Interviewer: The target is a bacterial NTP pyrophosphohydrolase with this sequence: MELLAKPGVGGIIEHTLNGVNYILLQKRYKDDAPLESGMIEIPAGKIREFENIFDCLRREVFEETGLEVIEIEGEYESILVEMNGYKVVNYQPFACSQNIMGEYPIMVQTFICRVQGKIISQSNETKNVRWVSLDTLKEMLLNQEDRFYPMHITTLRKYITYMELRSKRDS

The starting minibinder is: MYELYKTKKDYLKHAASNFLEFNDGKGAENMIADVTDDEETVEKAIDYLEDASDEEDYDLDEIAQDILDIVES

This is the structural model for those sequences.
């Protein structure tokens, strides 16, 4: 039996308030999973069989946060072809990271997105959803990177660089 | 940003958590400033959070209510 990689999608959910940029992070906290408790991650999940990747991102973000994705960078540029029983979407994520060692063979395609709606009540303590400023994210990645779910470290560093370049271009 | 929360108290609880648990003072101050135009009130809320950070045992629900009372005073 051939073992295959698992396809995942993640969302860098951004919001700007008074010139300060934030992204949405999750912090898992459970007594029965202490090794993974407290790991910092972005909203993410596995793509279901034949599920359009943008639909997957919207579903996972809504399930985990209660927020509705209203814009996904790269979705407008995607191309759809239907032919001979195939329906193929061509897209460009912001980044893709792949685990190539250990026990969890996940590939995560990450998109930058924006949202509306209301964050679900904090009674869902297992997710611990919160907005974190980019300055704090950068400091944590520099000084506390081992707190992060490893699949997201390189993608989040790329995002910080991207945001710094985007800020210079728009000024 | 507080329009992304069901209540103003939930939003302020989140800002307090950023300050106390994530050491995100600038982010938390900016969030609190979204619910009031009064700079002195924002400063009072931040001073409250600084005092709370020195306590060994705090309750985020109580802190959120106290900050709400400060910003609505």
């Amino acid at each position: 039996m051939e073992l295959l990689a698992k396809p995942g999608v993640g969302g860098i959910i951004e919001h700007t308030l008074n010139g300060v940029n934030y992204i949405l992070l999750q912090k898992r906290y459970k007594d029965d999973a202490p090794l993974e408790s407290g790991m910092i991650e972005i909203p993410a999940g596995k793509i279901r069989e034949f599920e359009n990747i943008f639909d997957c991102l919207r579903r996972e973000v809504f399930e985990e946060t209660g927020l509705e994705v209203i814009e996904i960078e790269g979705e407008y540029e995607s191309i759809l072809v239907e032919m001979n029983g195939y329906k193929v979407v061509n897209y460009q994520p912001f980044a893709c990271s792949q685990n190539i060692m250990g026990e969890y063979p996940i590939m995560v395609q990450t998109f930058i997105c924006r949202v509306q709606g209301k964050i679900i009540s904090q009674s869902n303590e297992t997710k611990n959803v919160r907005w974190v400023s980019l300055d704090t994210l950068k400091e944590m990645l520099l000084n506390q990177e081992d707190r992060f779910y490893p699949m997201h470290i390189t993608t989040l560093r790329k995002y910080i660089t991207y945001m710094e370049l985007r800020s210079k271009r728009d000024s | 940003m507080y329009e992304l929360y069901k209540t103003k108290k939930d939003y302020l609880k989140h800002a307090a958590s950023n300050f106390l648990e994530f050491n995100d003072g600038k982010g938390a101050e900016n969030m609190i400033a979204d619910v009031t135009d009064d700079e002195e009130t924002v400063e009072k809320a931040i001073d409250y959070l600084e005092d709370a950070s020195d306590e060994e045992d705090y309750d985020l629900d109580e802190i959120a209510q106290d900050i709400l009372d400060i910003v609505e005073s």

Where do they meet?

Designer: Mostly along the target's strands. The binder's N-terminal loop lies against target H15, W131 and I119, its first helix passes target R130, and its second faces target L17 and Y22. All structures and binding effects here come from computation, not measurement.

Interviewer: What does S17K do to the binder?

Designer: It ranks worse. S17, in the first helix, hydrogen bonds to target R130. Lysine puts a positive charge beside that arginine, and repulsion probably outweighs a new hydrogen bond from binder Y5 to target W131.

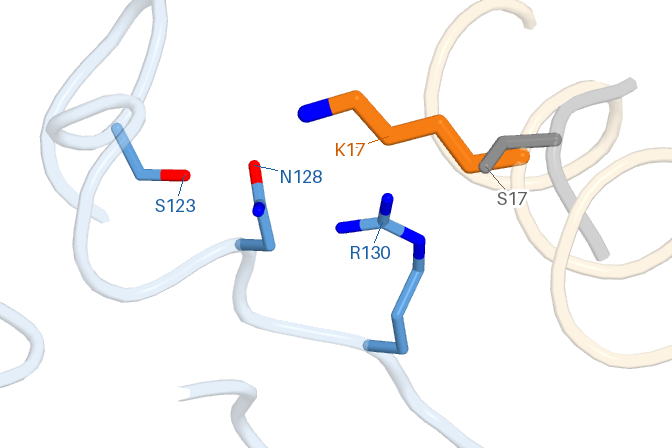
S17K beside target R130, with the old side chain gray, the new one orange and target residues blue. In every panel, a dashed line is a polar contact in that particular model; the text counts only contacts that most of the models share.

Interviewer: And H14L/N30S?

Designer: Predicted affinity falls sharply. H14 rests against target R130, while N30, in the second helix, touches target L17 and V20 and hydrogen bonds to target N18, Y22 and the L17 backbone. The mutant has no reliable placement, so I can't say which change matters.

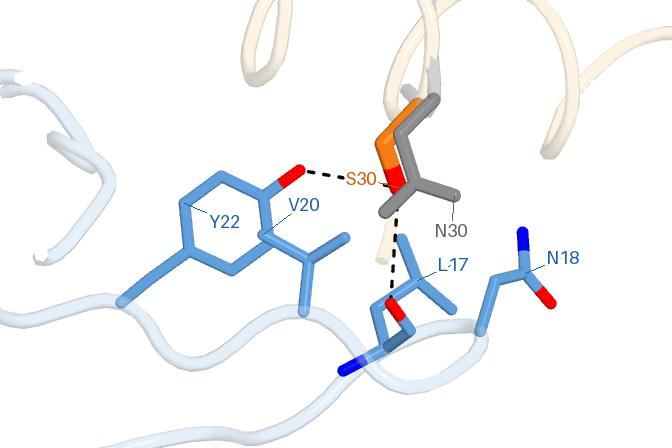
N30S with target L17, N18, V20 and Y22.

Interviewer: How about M1R/E21S?

Designer: It ranks far worse, with no dependable binding geometry. M1 nestles among target H15, L17, Y22 and W131, a largely nonpolar patch that may tolerate a charge poorly. Serine at 21 also cannot keep glutamate's salt bridge to target R130. Either could contribute.

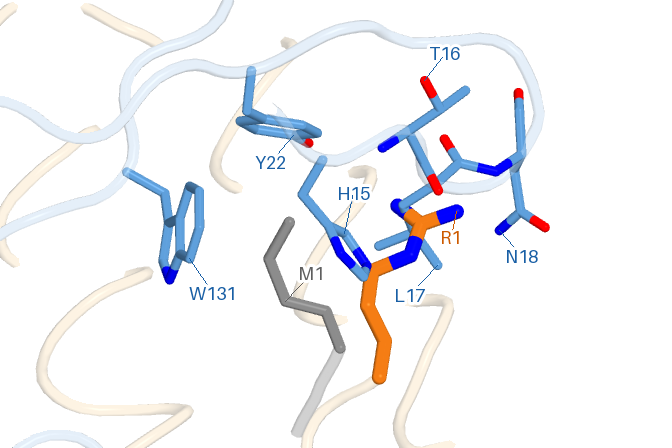
M1R overlaid on the parent's pose, near target H15, L17, Y22 and W131.

Interviewer: What happens with S17D/F22W?

Designer: Predicted affinity rises, and this becomes the parent. Aspartate turns the hydrogen bond with target R130 into a salt bridge. At the end of the first helix, tryptophan keeps phenylalanine's contacts with target K27, R130, V132 and M140 and also reaches L25 and I40. Complementary charge and fuller packing are both plausible causes, but the two arrive together.

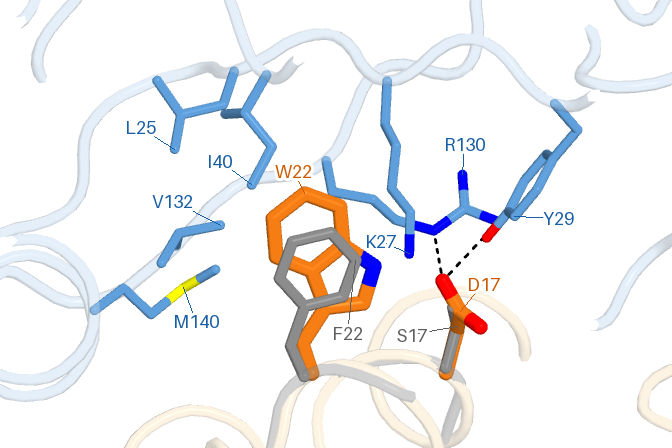
F22W and S17D with target L25, K27, I40, R130, V132 and M140.

Interviewer: What about M1S alone?

Designer: The predicted effect is strongly negative, and the complex becomes uncertain. This time the loss belongs to one position. Serine is presumably too short and polar to cover the patch around target Y22 and W131 as methionine does.

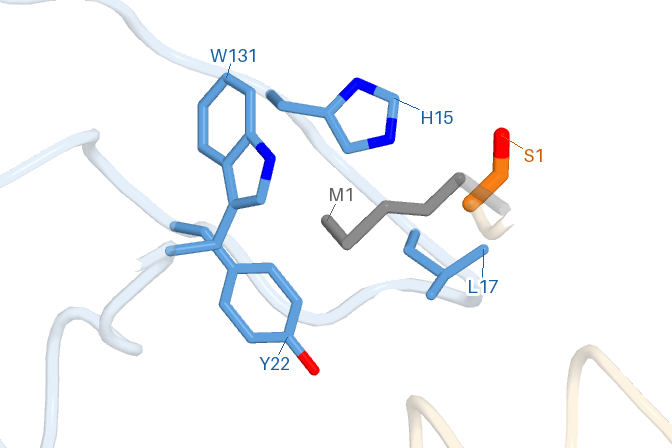
M1S with target H15, L17, Y22 and W131.

Interviewer: And E3D/N23S/D24S?

Designer: That ranks much worse and yields no trustworthy pose. E3 bonds to target K118 through backbone, and N23 only grazes target T136. D24, in the loop between the first two helices, hydrogen bonds to target S133 and T136. Losing that carboxylate is my main suspect, though it isn't isolated.

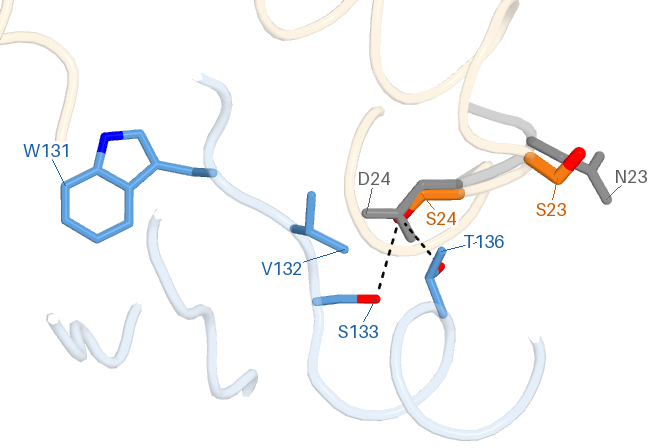
D24S and N23S near target S133 and T136.

Interviewer: What does N18I do?

Designer: It ranks better and is carried forward. The asparagine, in the first helix, hydrogen bonds to the backbone of target W131. Isoleucine gives that up and lies against target R130. Arginine has a hydrocarbon stem beneath its charged tip, so nonpolar packing may be worth more here than the bond.

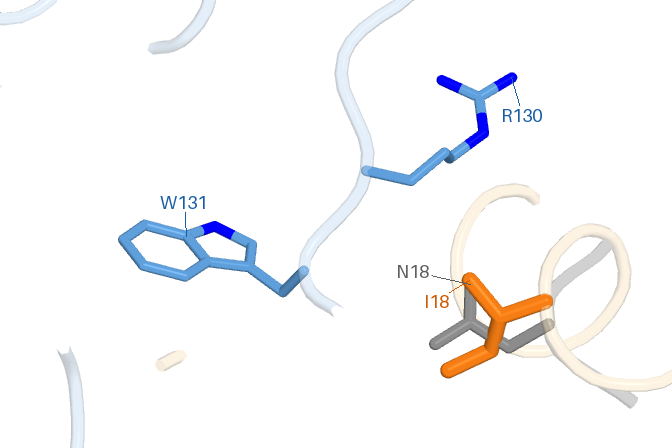
N18I with target R130 and W131.

Interviewer: How does N30G/M31F compare?

Designer: Predicted affinity is essentially unchanged, so the parent stays. Glycine sheds N30's hydrogen bonds and just brushes target L17, while phenylalanine extends M31's contact with target Y22 to L17 and W131. Binder E3 gains a hydrogen bond to target H15. However, binder K26 loses its salt bridge to target D135, and binder D24 and G27 lose backbone hydrogen bonds. Gains and losses may cancel.

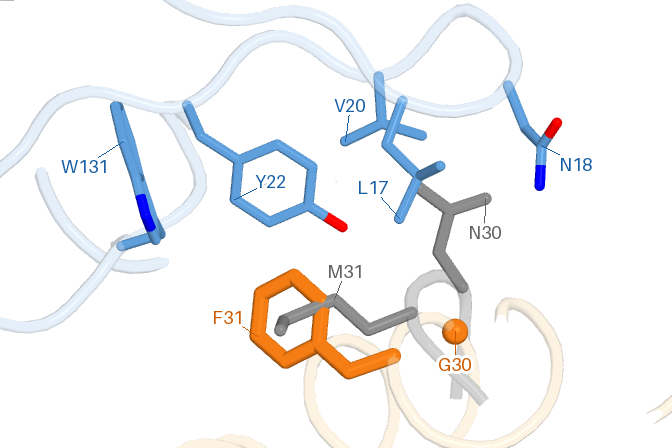
N30G and M31F with target L17, N18, V20, Y22 and W131.

Interviewer: And I18L/M31K?

Designer: Predicted affinity drops steeply, without a credible pose. Leucine changes the branching of the side chain against target R130, and lysine brings charge to where methionine meets target Y22. The charge looks more disruptive, but that is an inference.

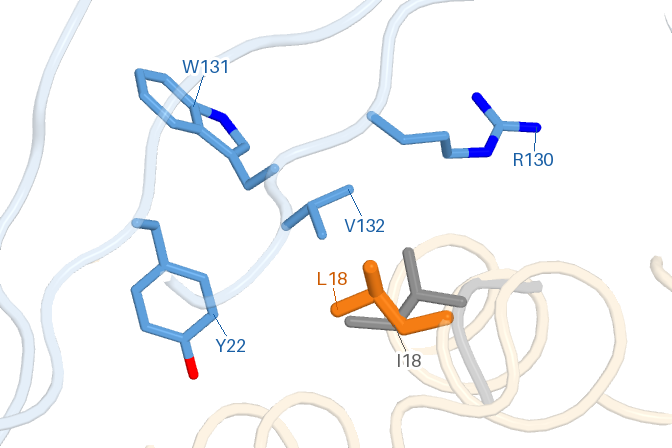
I18L overlaid on the parent's pose, near target R130, W131 and V132.

Interviewer: What about K26R/M31Q?

Designer: This mutant ranks far below the parent and cannot be placed reliably. Arginine could in principle keep K26's salt bridge to target D135. Glutamine, like lysine before it, makes position 31 polar beside target Y22, which suggests a shared cause without proving one.

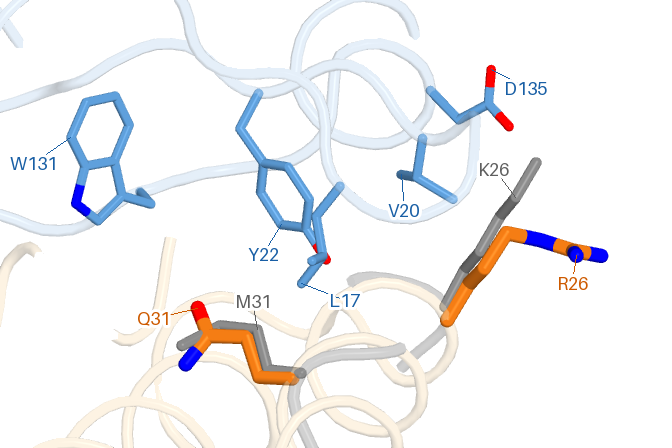
K26R and M31Q overlaid on the parent's pose, near target Y22 and D135.

Interviewer: What comes of H14R/E21T?

Designer: A large negative effect is predicted, and the binding mode is unresolved. Arginine replaces a histidine lying against target R130, so like charges may repel. E21 by now only skims target K27, but threonine removes negative charge nearby and is less suited to a helix.

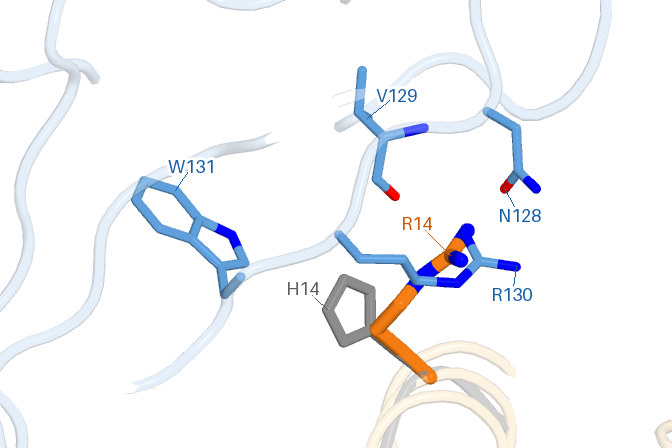
H14R overlaid on the parent's pose, near target N128, V129, R130 and W131.

Interviewer: And D17E/N30H?

Designer: It ranks far worse, with no convincing arrangement of the partners. Glutamate keeps the charge, but its extra length may misalign the salt bridge to target R130. Histidine may crowd the space N30 occupies by target L17, V20 and Y22. Neither idea is tested separately.

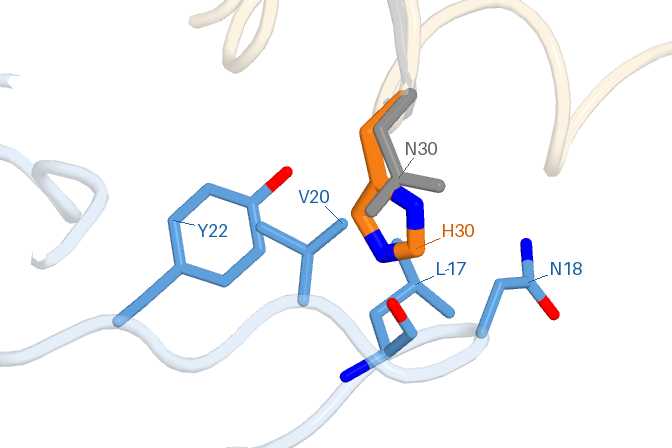
N30H overlaid on the parent's pose, near target L17, N18, V20 and Y22.

Interviewer: How does H14Q/N23G/N30G fare?

Designer: The predicted effect is positive, giving a new parent. Glutamine lies against target R130 as histidine did, and position 23 still only grazes target T136. G30 gives up the asparagine's hydrogen bonds and lightly touches target L17 and Y22, while binder K26 gains contact with target V20. Glycines might let the second helix settle differently, but the contacts don't single out a cause. They do show that N30's bonds are dispensable in this combination.

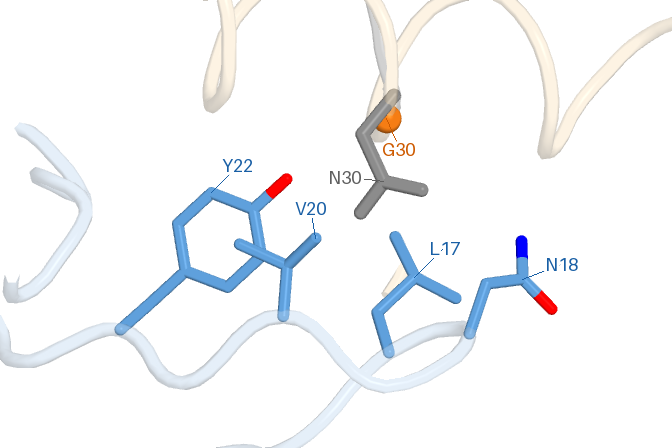
N30G with target L17, N18, V20 and Y22.

Interviewer: What does M31F do on this parent?

Designer: Predicted affinity falls a long way. Phenylalanine keeps the contact with target Y22 and adds W131, so the contacts don't explain the loss. N30G/M31F was neutral on the earlier parent, so the ring's effect may depend on its surroundings.

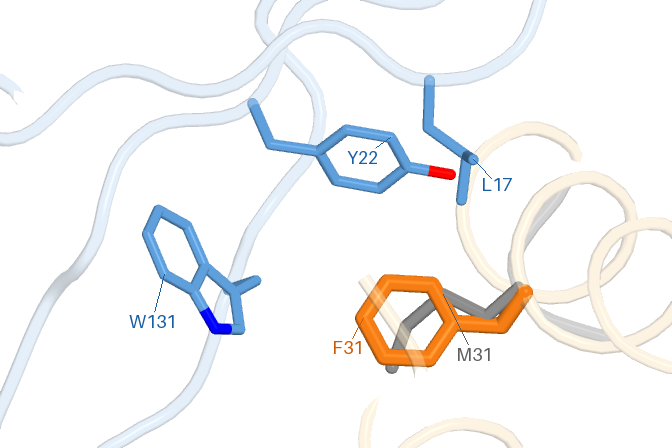
M31F with target L17, Y22 and W131.

Interviewer: And M1F/L4F?

Designer: It ranks much worse, so the parent stands. F1 touches only target L17, losing methionine's contacts with H15, Y22 and W131. F4 keeps its backbone bond to target I119 and its contact with W131, but trades Q116 for H15 and V115. Two rigid rings may fit poorly where more flexible side chains sat.

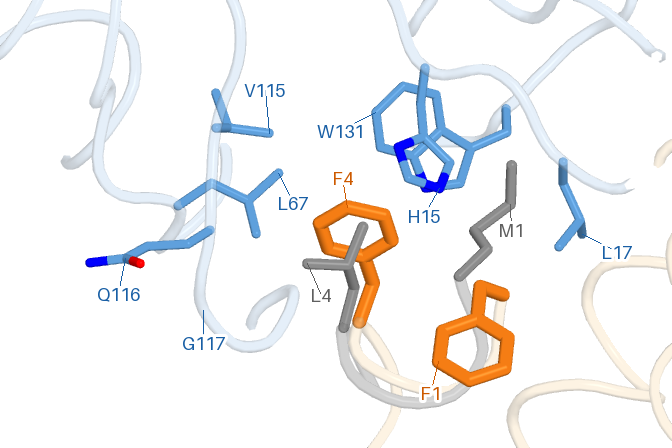
L4F and M1F with target H15, L17, V115, Q116 and W131.

Interviewer: Which design comes out best overall?

Designer: The one carrying H14Q/S17D/N18I/F22W/N23G/N30G. It ranks far better than the start and has a confidently predicted interface: MYELYKTKKDYLKQAADIFLEWGDGKGAEGMIADVTDDEETVEKAIDYLEDASDEEDYDLDEIAQDILDIVES

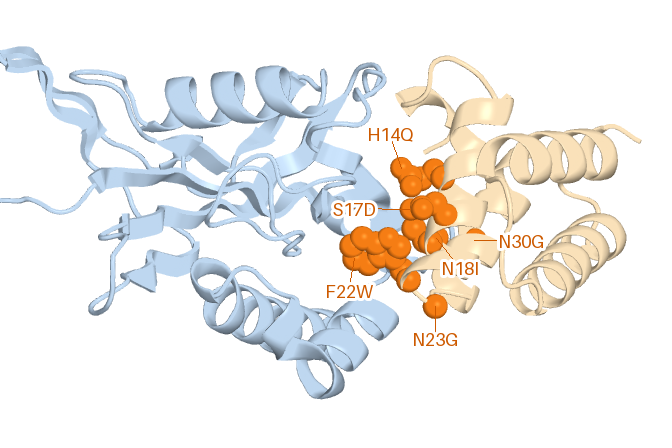
The final complex, with the target pale blue, the binder pale orange and side chains that differ from the start as orange spheres.

Interviewer: So what does this target want from a binder?

Designer: The predictions favor methionine at 1 against target H15, L17, Y22 and W131, with L4 and Y5 also covering W131. Around target R130, they favor aspartate at 17, isoleucine at 18 and neutral glutamine at 14, while tryptophan at 22 reaches toward target L25, I40 and M140. The best design keeps D24 bonded to target S133 and T136, K26 paired with target D135, and flexible, nonpolar M31 against target Y22. Glycine is accepted at 23 and 30.

They argue against positive charge near target R130, a small polar residue at 1 and, in the final setting, phenylalanine at 31. Charge or a ring at 1, polar residues at 31 and replacing D24 also look risky, though those appear only alongside other mutations.